The site on nucleoid-associated protein HMPREF1872_00792 from Amygdalobacter posed a problem of mixed chemistry: a binder had to cover a helical surface of methionines and leucines while accommodating the polar glutamines between them. The starting point was a helical minibinder of 71 residues. All structures and outcomes were computed, with nothing measured in a laboratory.

Target sequence: MANKFRSPMMGGSSFNMNQMLKQAQQQMQMLQQQQANLAQKEFDYSVGGGAVTIKCNGEKQITSLTISPETIDPSDPEMLSDLIITAVNGVFKQVDDETAKLTSAIPGLDRLGKMF

Starting binder: SSMAERAAALRRTVADLLDPILDAARRGELPDEEVRQFIPAISELLRQMRAVGVDTRPLARTLRRVEEAVA

Predicted complex (target, then binder):
């Protein structure tokens, strides 16, 4: 049987297969890193001009809660509770808003169900 | 750039890799052994893309057709 060369004359496409695969792998690595960075991204929210300040990450794990001393009034604990609830809801909305920006253009069930 | 933009760029790069391979394989213009070497890596890429929520369904169909062409 004659020894035949496989043609390298694929209009440059065959020579680019390794380069294109490497490019796709690098793009995947960057996307994975961006997802990890979002999960660790810090969000903060202040209520009452700094009376309560809260921080969380992109996984909605609360990492810090700061209450100014003048906000603590033993005669009105419900005011403090309301400020904290507002702070938690506020910072969680920031996470949801940021997550929605990152996922709104990714094709999924929501987009497939609404395609024209 | 945003995750959505990176996901779109990644889908485009994989399509630009797969579509010419399929066309050439159907015309017998591509070494089957060379294509077979790339299939596991592309399969792994599609798995990773799905894991982060990227829709890979059109690409998976193209990959299956490439697999059939070089089987």

Each design carried replacements in the binder and was compared with the baseline, the best design up to that point.

In the starting binder, M3I/V52S boosted predicted binding and became the baseline. Binder Ile3 gave up methionine's contacts with target Leu31 and Gln35, but reached Thr103 and formed a backbone hydrogen bond with Leu102. Binder Ser52 exchanged valine's nonpolar packing for hydrogen bonds to target Gln35, whose amide suits a hydroxyl partner. Either replacement could have supplied the gain.

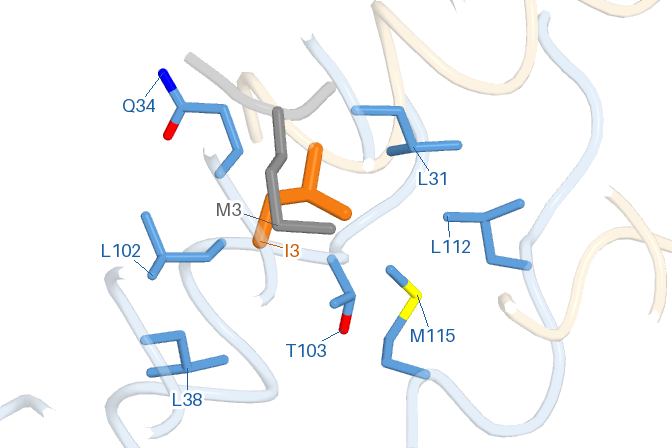
M3I is shown with the old side chain in gray, the new one in orange and target residues, including Gln34, Leu102 and Thr103, in blue. These views use one predicted model apiece and draw its polar contacts as dashes; only those that persist from model to model count as bonds in the text.

What D16V/I21V produced was weaker predicted binding. Binder Val16 gained packing against target Met20, but shortening binder Ile21 lost target Met10 and Phe15, leaving only Met17, and the pose shifted. Reduced coverage of this hydrophobic patch may have outweighed the new contact.

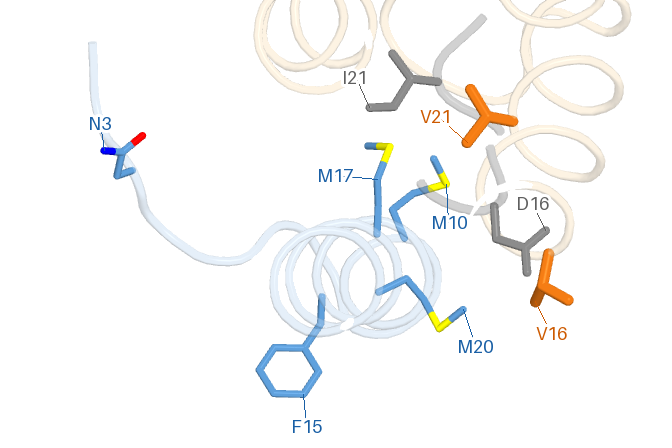
D16V/I21V is shown with target Met10, Phe15, Met17 and Met20.

The L10Q/G53E design was predicted to bind far worse than the baseline. Binder Leu10 had rested against target Ala24, Gln27 and Met28, whereas binder Gly53, in a loop, had no stable partner. The design could not be placed reliably, so the loss of a nonpolar anchor remained only a possible explanation.

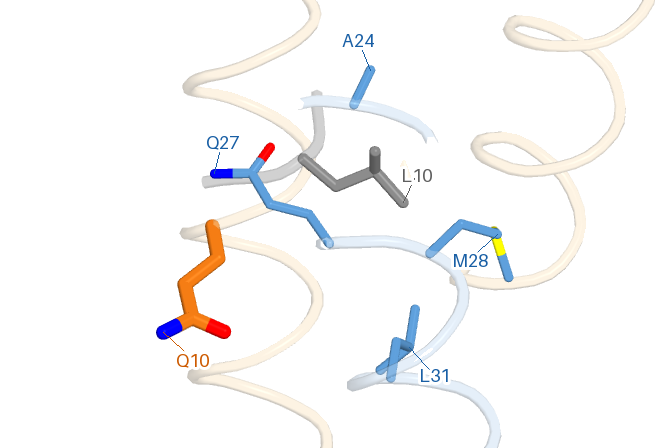
L10Q is laid onto the earlier pose beside target Ala24, Gln27, Met28 and Leu31.

When introduced into the baseline, A41I/V54I had little effect on modelled binding and was not kept. Binder residue 41 still met target Leu21, and residue 54 still only grazed target Leu31. The larger side chains found no new partners.

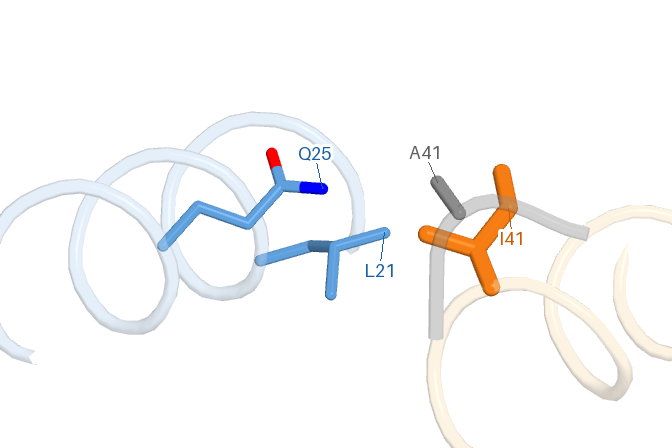
A41I is shown with target Leu21 and Gln25.

Versus the baseline, I3F/L17Q/P31M was expected to bind far worse. Binder Phe3 lost the backbone hydrogen bond to target Leu102, the polar Gln17 lost target Leu21, and Met31 no longer reached target Met10. The binder shifted, and its Ser52 lost a hydrogen bond to target Gln35, so the damage spanned the interface.

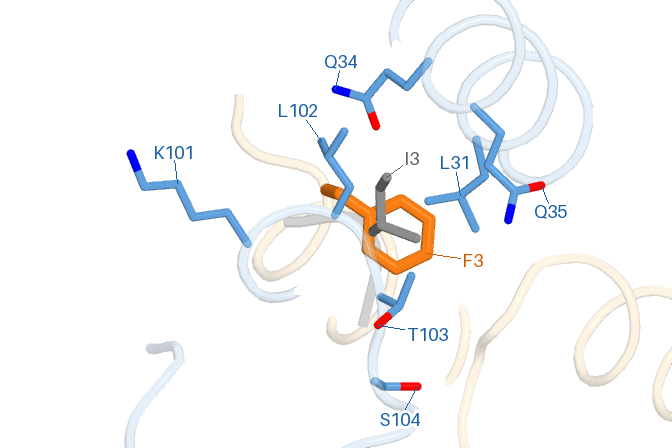
I3F is shown with target Leu31, Gln35, Leu102 and Thr103.

Applied to the baseline, I3P/A69V was predicted to be detrimental. Binder Pro3 touched target Gln34 and Leu38 in a shifted pose but lost Leu102 and Thr103. Binder residue 69 made no lasting contact, so proline, which constrains the backbone and lacks an amide hydrogen, was the likelier cause.

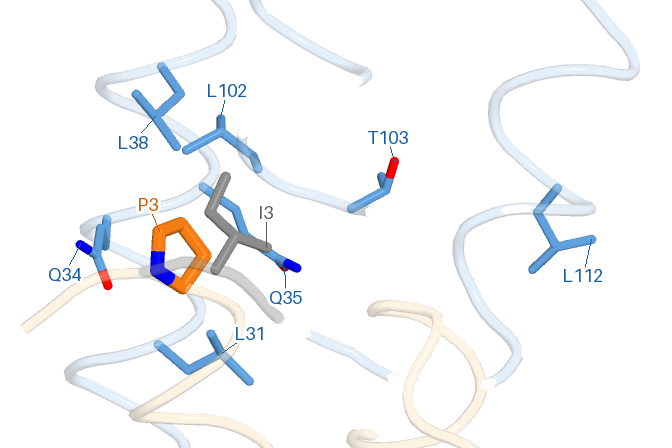
I3P is shown with target Gln34, Leu38, Leu102 and Thr103.

In this binder, R11V/I21A/A24R sharply reduced predicted binding. Binder Ile21 had covered target Met10, Phe15 and Met17, binder Ala24 had also met Met10, and binder Arg11 had no regular partner. Removing bulk and adding charge beside a nonpolar patch was plausibly harmful, but no dependable pose emerged to support this.

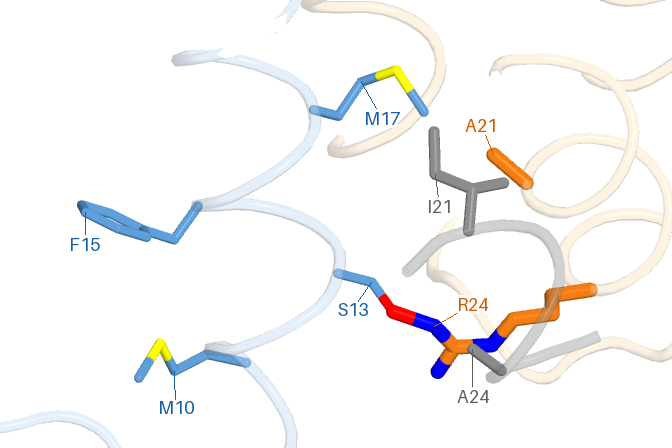
I21A/A24R is shown with target Met10, Ser13, Phe15 and Met17.

L17I/F38D produced essentially unaltered predicted binding, and the baseline stood. Binder Ile17 preserved leucine's contacts with target Met17, Met20 and Leu21. Binder Asp38 lost target Asn18 but still met Met17 and Leu21, while binder Ala41 slipped off Leu21. The aromatic ring appeared dispensable in this setting.

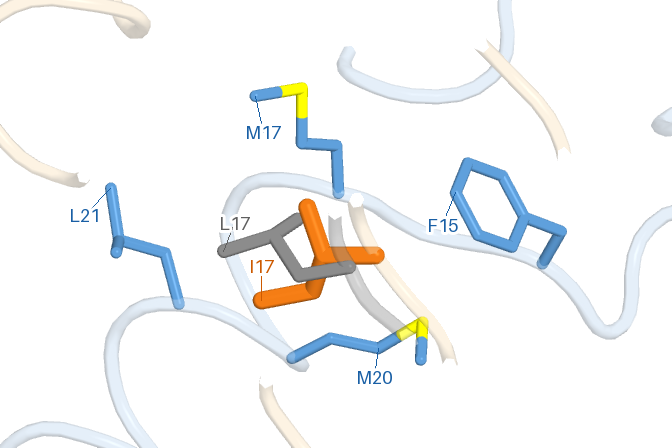
L17I is shown with target Phe15, Met17, Met20 and Leu21.

For A9R/L17W, computed binding was judged worse than the baseline's. Binder Arg9, like alanine, only brushed target Gln27. Binder Trp17 lost target Met17, and in the altered pose binder Thr13 lost its packing on target Gln23 and Ala24. The indole was probably too bulky for the space leucine had filled.

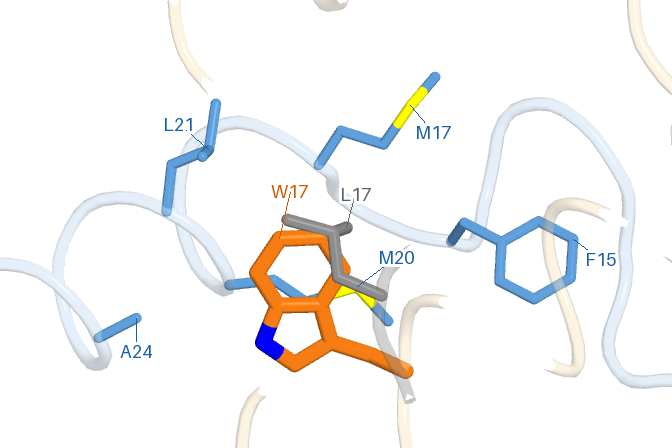
L17W is shown with target Met17, Met20, Leu21 and Ala24.

When introduced together, I3M/A7G impaired predicted binding. Binder Met3 lay against target Leu31, Gln34 and Gln35, giving up Leu102 and Thr103 as the pose moved. Binder Gly7 lost alanine's faint contact with target Leu31 and may also have loosened the first helix.

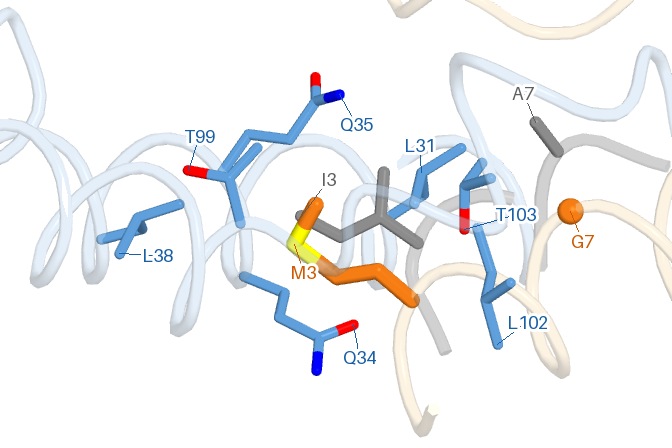
I3M/A7G is shown with target Leu31, Gln34, Gln35, Leu102 and Thr103.

Versus the baseline, E34G/F38L was modelled to bind about equally well and was not retained. Binder Gly34 lost glutamate's packing on target Met17, while binder Leu38 kept target Met17 and Asn18 but lost Leu21. Although the pose shifted, this part of the second helix seemed to tolerate smaller side chains.

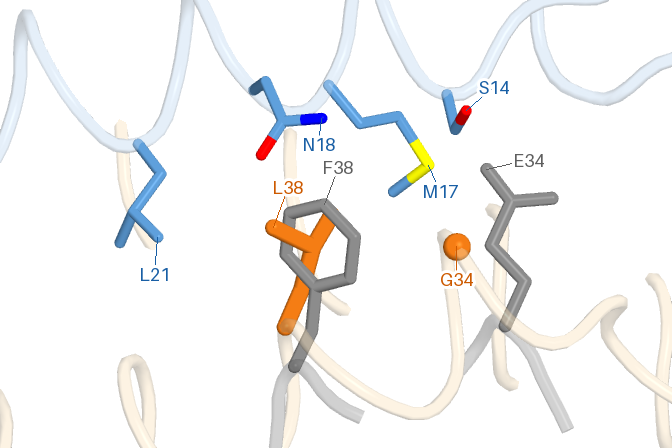
E34G/F38L is shown with target Ser14, Met17, Asn18 and Leu21, with the old binder laid onto the new pose.

I3V/A9L was predicted to be detrimental to binding. Binder Leu9 gained packing on target Gln27, but in the shifted pose binder Val3 retained only target Gln34. Valine is branched like isoleucine but one carbon smaller, and was perhaps too short to reach target Leu102 and Thr103 as well.

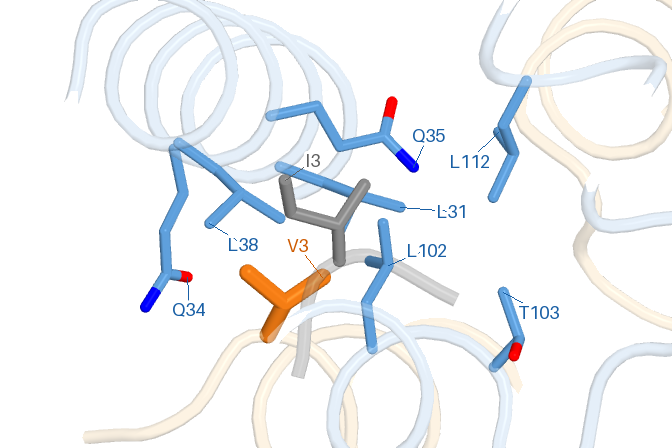
I3V is shown with target Gln34, Leu102 and Thr103.

In this binder, R6S/D16L/P20Q boosted predicted binding and was carried forward as the baseline. Binder Ser6 replaced arginine's packing on target Met30, Leu31 and Gln34 with a hydrogen bond to Gln34. Binder Leu16 and Gln20 made only glancing contacts, and proline's packing on target Phe15 was lost. In the new pose, binder Ile3 reached target Leu112 and binder Glu34 hydrogen-bonded to target Ser14, although binder Asp55 approached the like-charged target Asp110. The small serine may have allowed this repositioning, but its contribution was not isolated.

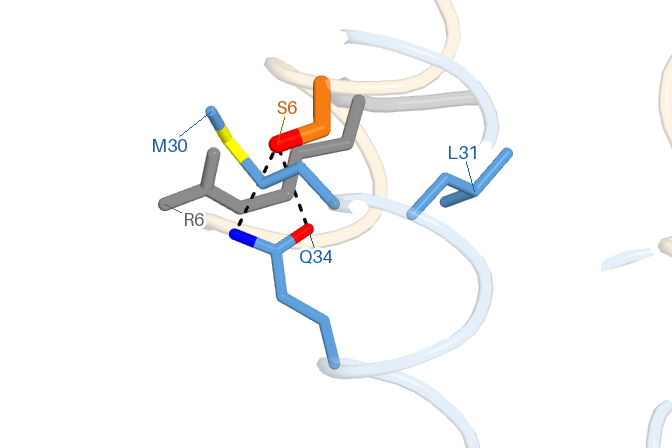
R6S is shown with target Met30, Leu31 and Gln34.

What S1D/L17M produced was weaker modelled binding. Binder Asp1 lost serine's backbone hydrogen bond to target Lys101, and the methionine at binder position 17 kept target Met20 and Leu21 but lost target Met17. Either loss could have mattered, as could the departure of binder Ile3 from target Thr103.

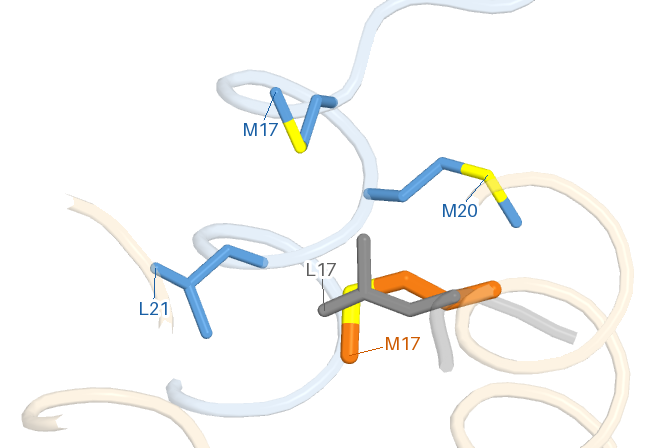
L17M is shown with target Met17, Met20 and Leu21.

The A9V/F38Y design was judged roughly equivalent in predicted binding, leaving the baseline unchanged. Binder Tyr38 kept phenylalanine's packing and added hydrogen bonds to target Asn18 and the Ser14 backbone, while binder Val9 stayed peripheral. The cost of stripping water from the hydroxyl, or the lost contact between binder Ile3 and target Leu112, may have offset those bonds.

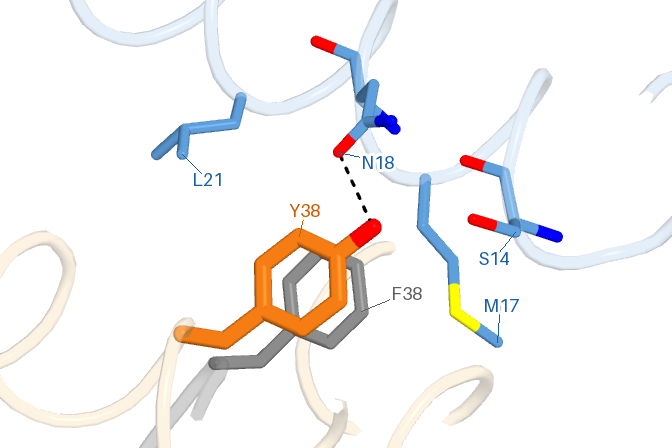
F38Y is shown with target Ser14, Met17, Asn18 and Leu21.

When introduced into the baseline, S2T/E33A/A69V had no appreciable effect on predicted binding and was not adopted. Binder Thr2 skimmed target Gln34 and Leu102 as serine had, and binder positions 33 and 69 had no persistent partners before or after.

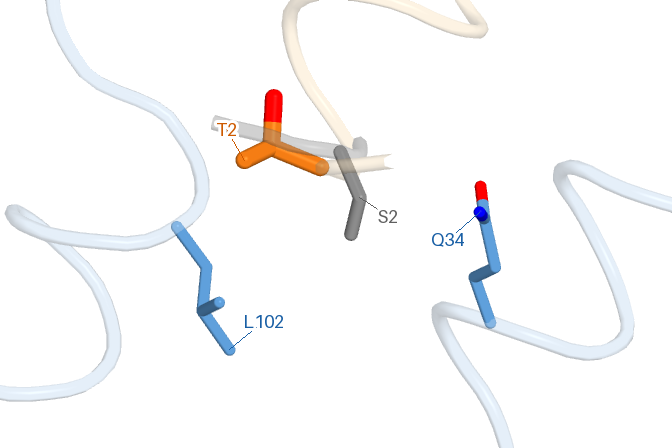
S2T is shown with target Gln34 and Leu102.

Versus the baseline, I3M/S52V was computed to bind worse. With these starting residues restored, binder Met3 lost target Thr103 and Leu112, and binder Val52 traded the hydrogen bonds to target Gln35 for packing. The pose shifted, and binder Ala4 lost its backbone bond to target Leu102. This supported the value of the isoleucine and serine pair without separating their roles.

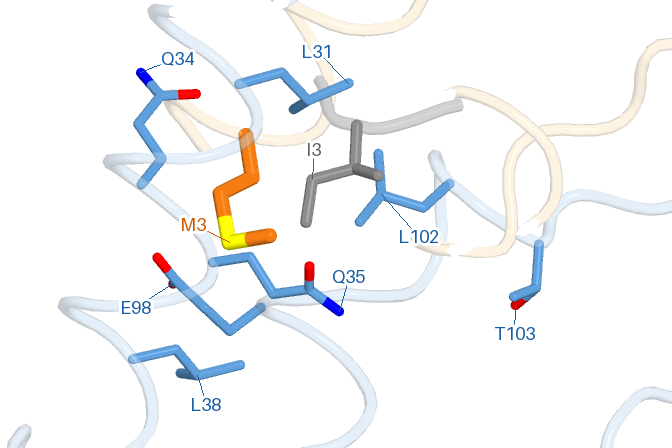
I3M is shown with target Gln34, Gln35, Leu38, Leu102 and Thr103.

Applied to the baseline, E29Q/L30F/L45Y was predicted to be detrimental. Binder Gln29 lost a marginal contact, and binder Phe30 met target Met9 instead of Ser14 and Met17. Binder Tyr45 hydrogen-bonded to the backbone of target Ala24 but lost Gln25. The two rings may have driven the accompanying shift, which also parted binder Ile3 from target Leu112.

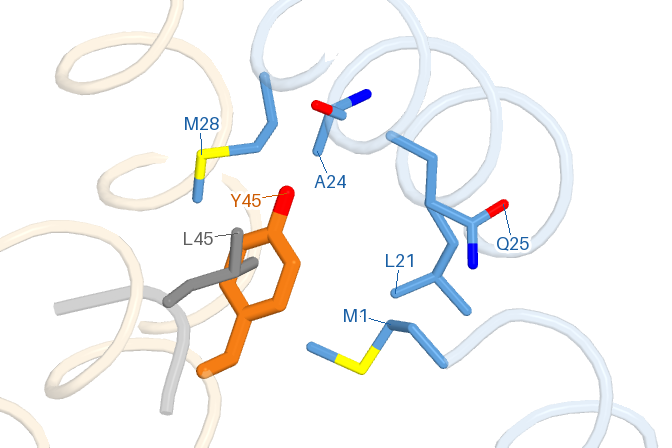
L45Y is shown with target Leu21, Ala24, Gln25 and Met28.

The best design overall combined M3I/V52S with R6S/D16L/P20Q. It was predicted to bind far better than the starting binder, and its interface was modelled with confidence.

Final binder: SSIAESAAALRRTVALLLDQILDAARRGELPDEEVRQFIPAISELLRQMRASGVDTRPLARTLRRVEEAVA

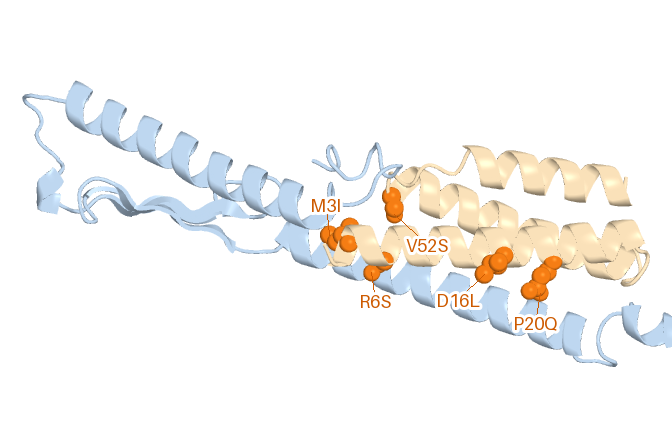
The final complex is shown with the target in pale blue, the binder in pale orange and the side chains from M3I/R6S/D16L/P20Q/V52S as orange spheres.

Because replacements always came in groups, preferences at single positions remained inferences. The predictions favored an aliphatic face on the binder's first helix: isoleucine at position 3, bridging target Gln34 and Leu102; leucine at 10, against target Ala24 and Met28; leucine or isoleucine at 17, across target Met17, Met20 and Leu21; and isoleucine at 21, on target Met17. Binder Leu45 and Met49 covered target Met28 from the second helix. Beside this nonpolar core, the favored designs placed serines at binder positions 6 and 52, hydrogen-bonded to target Gln34 and Gln35, while binder position 38 accepted aromatic, aliphatic or acidic side chains. The predictions favored avoiding methionine, valine, phenylalanine or proline at binder position 3, glutamine at 10 or 17, methionine or tryptophan at 17, smaller residues at 21, and paired aromatic replacements at 30 and 45.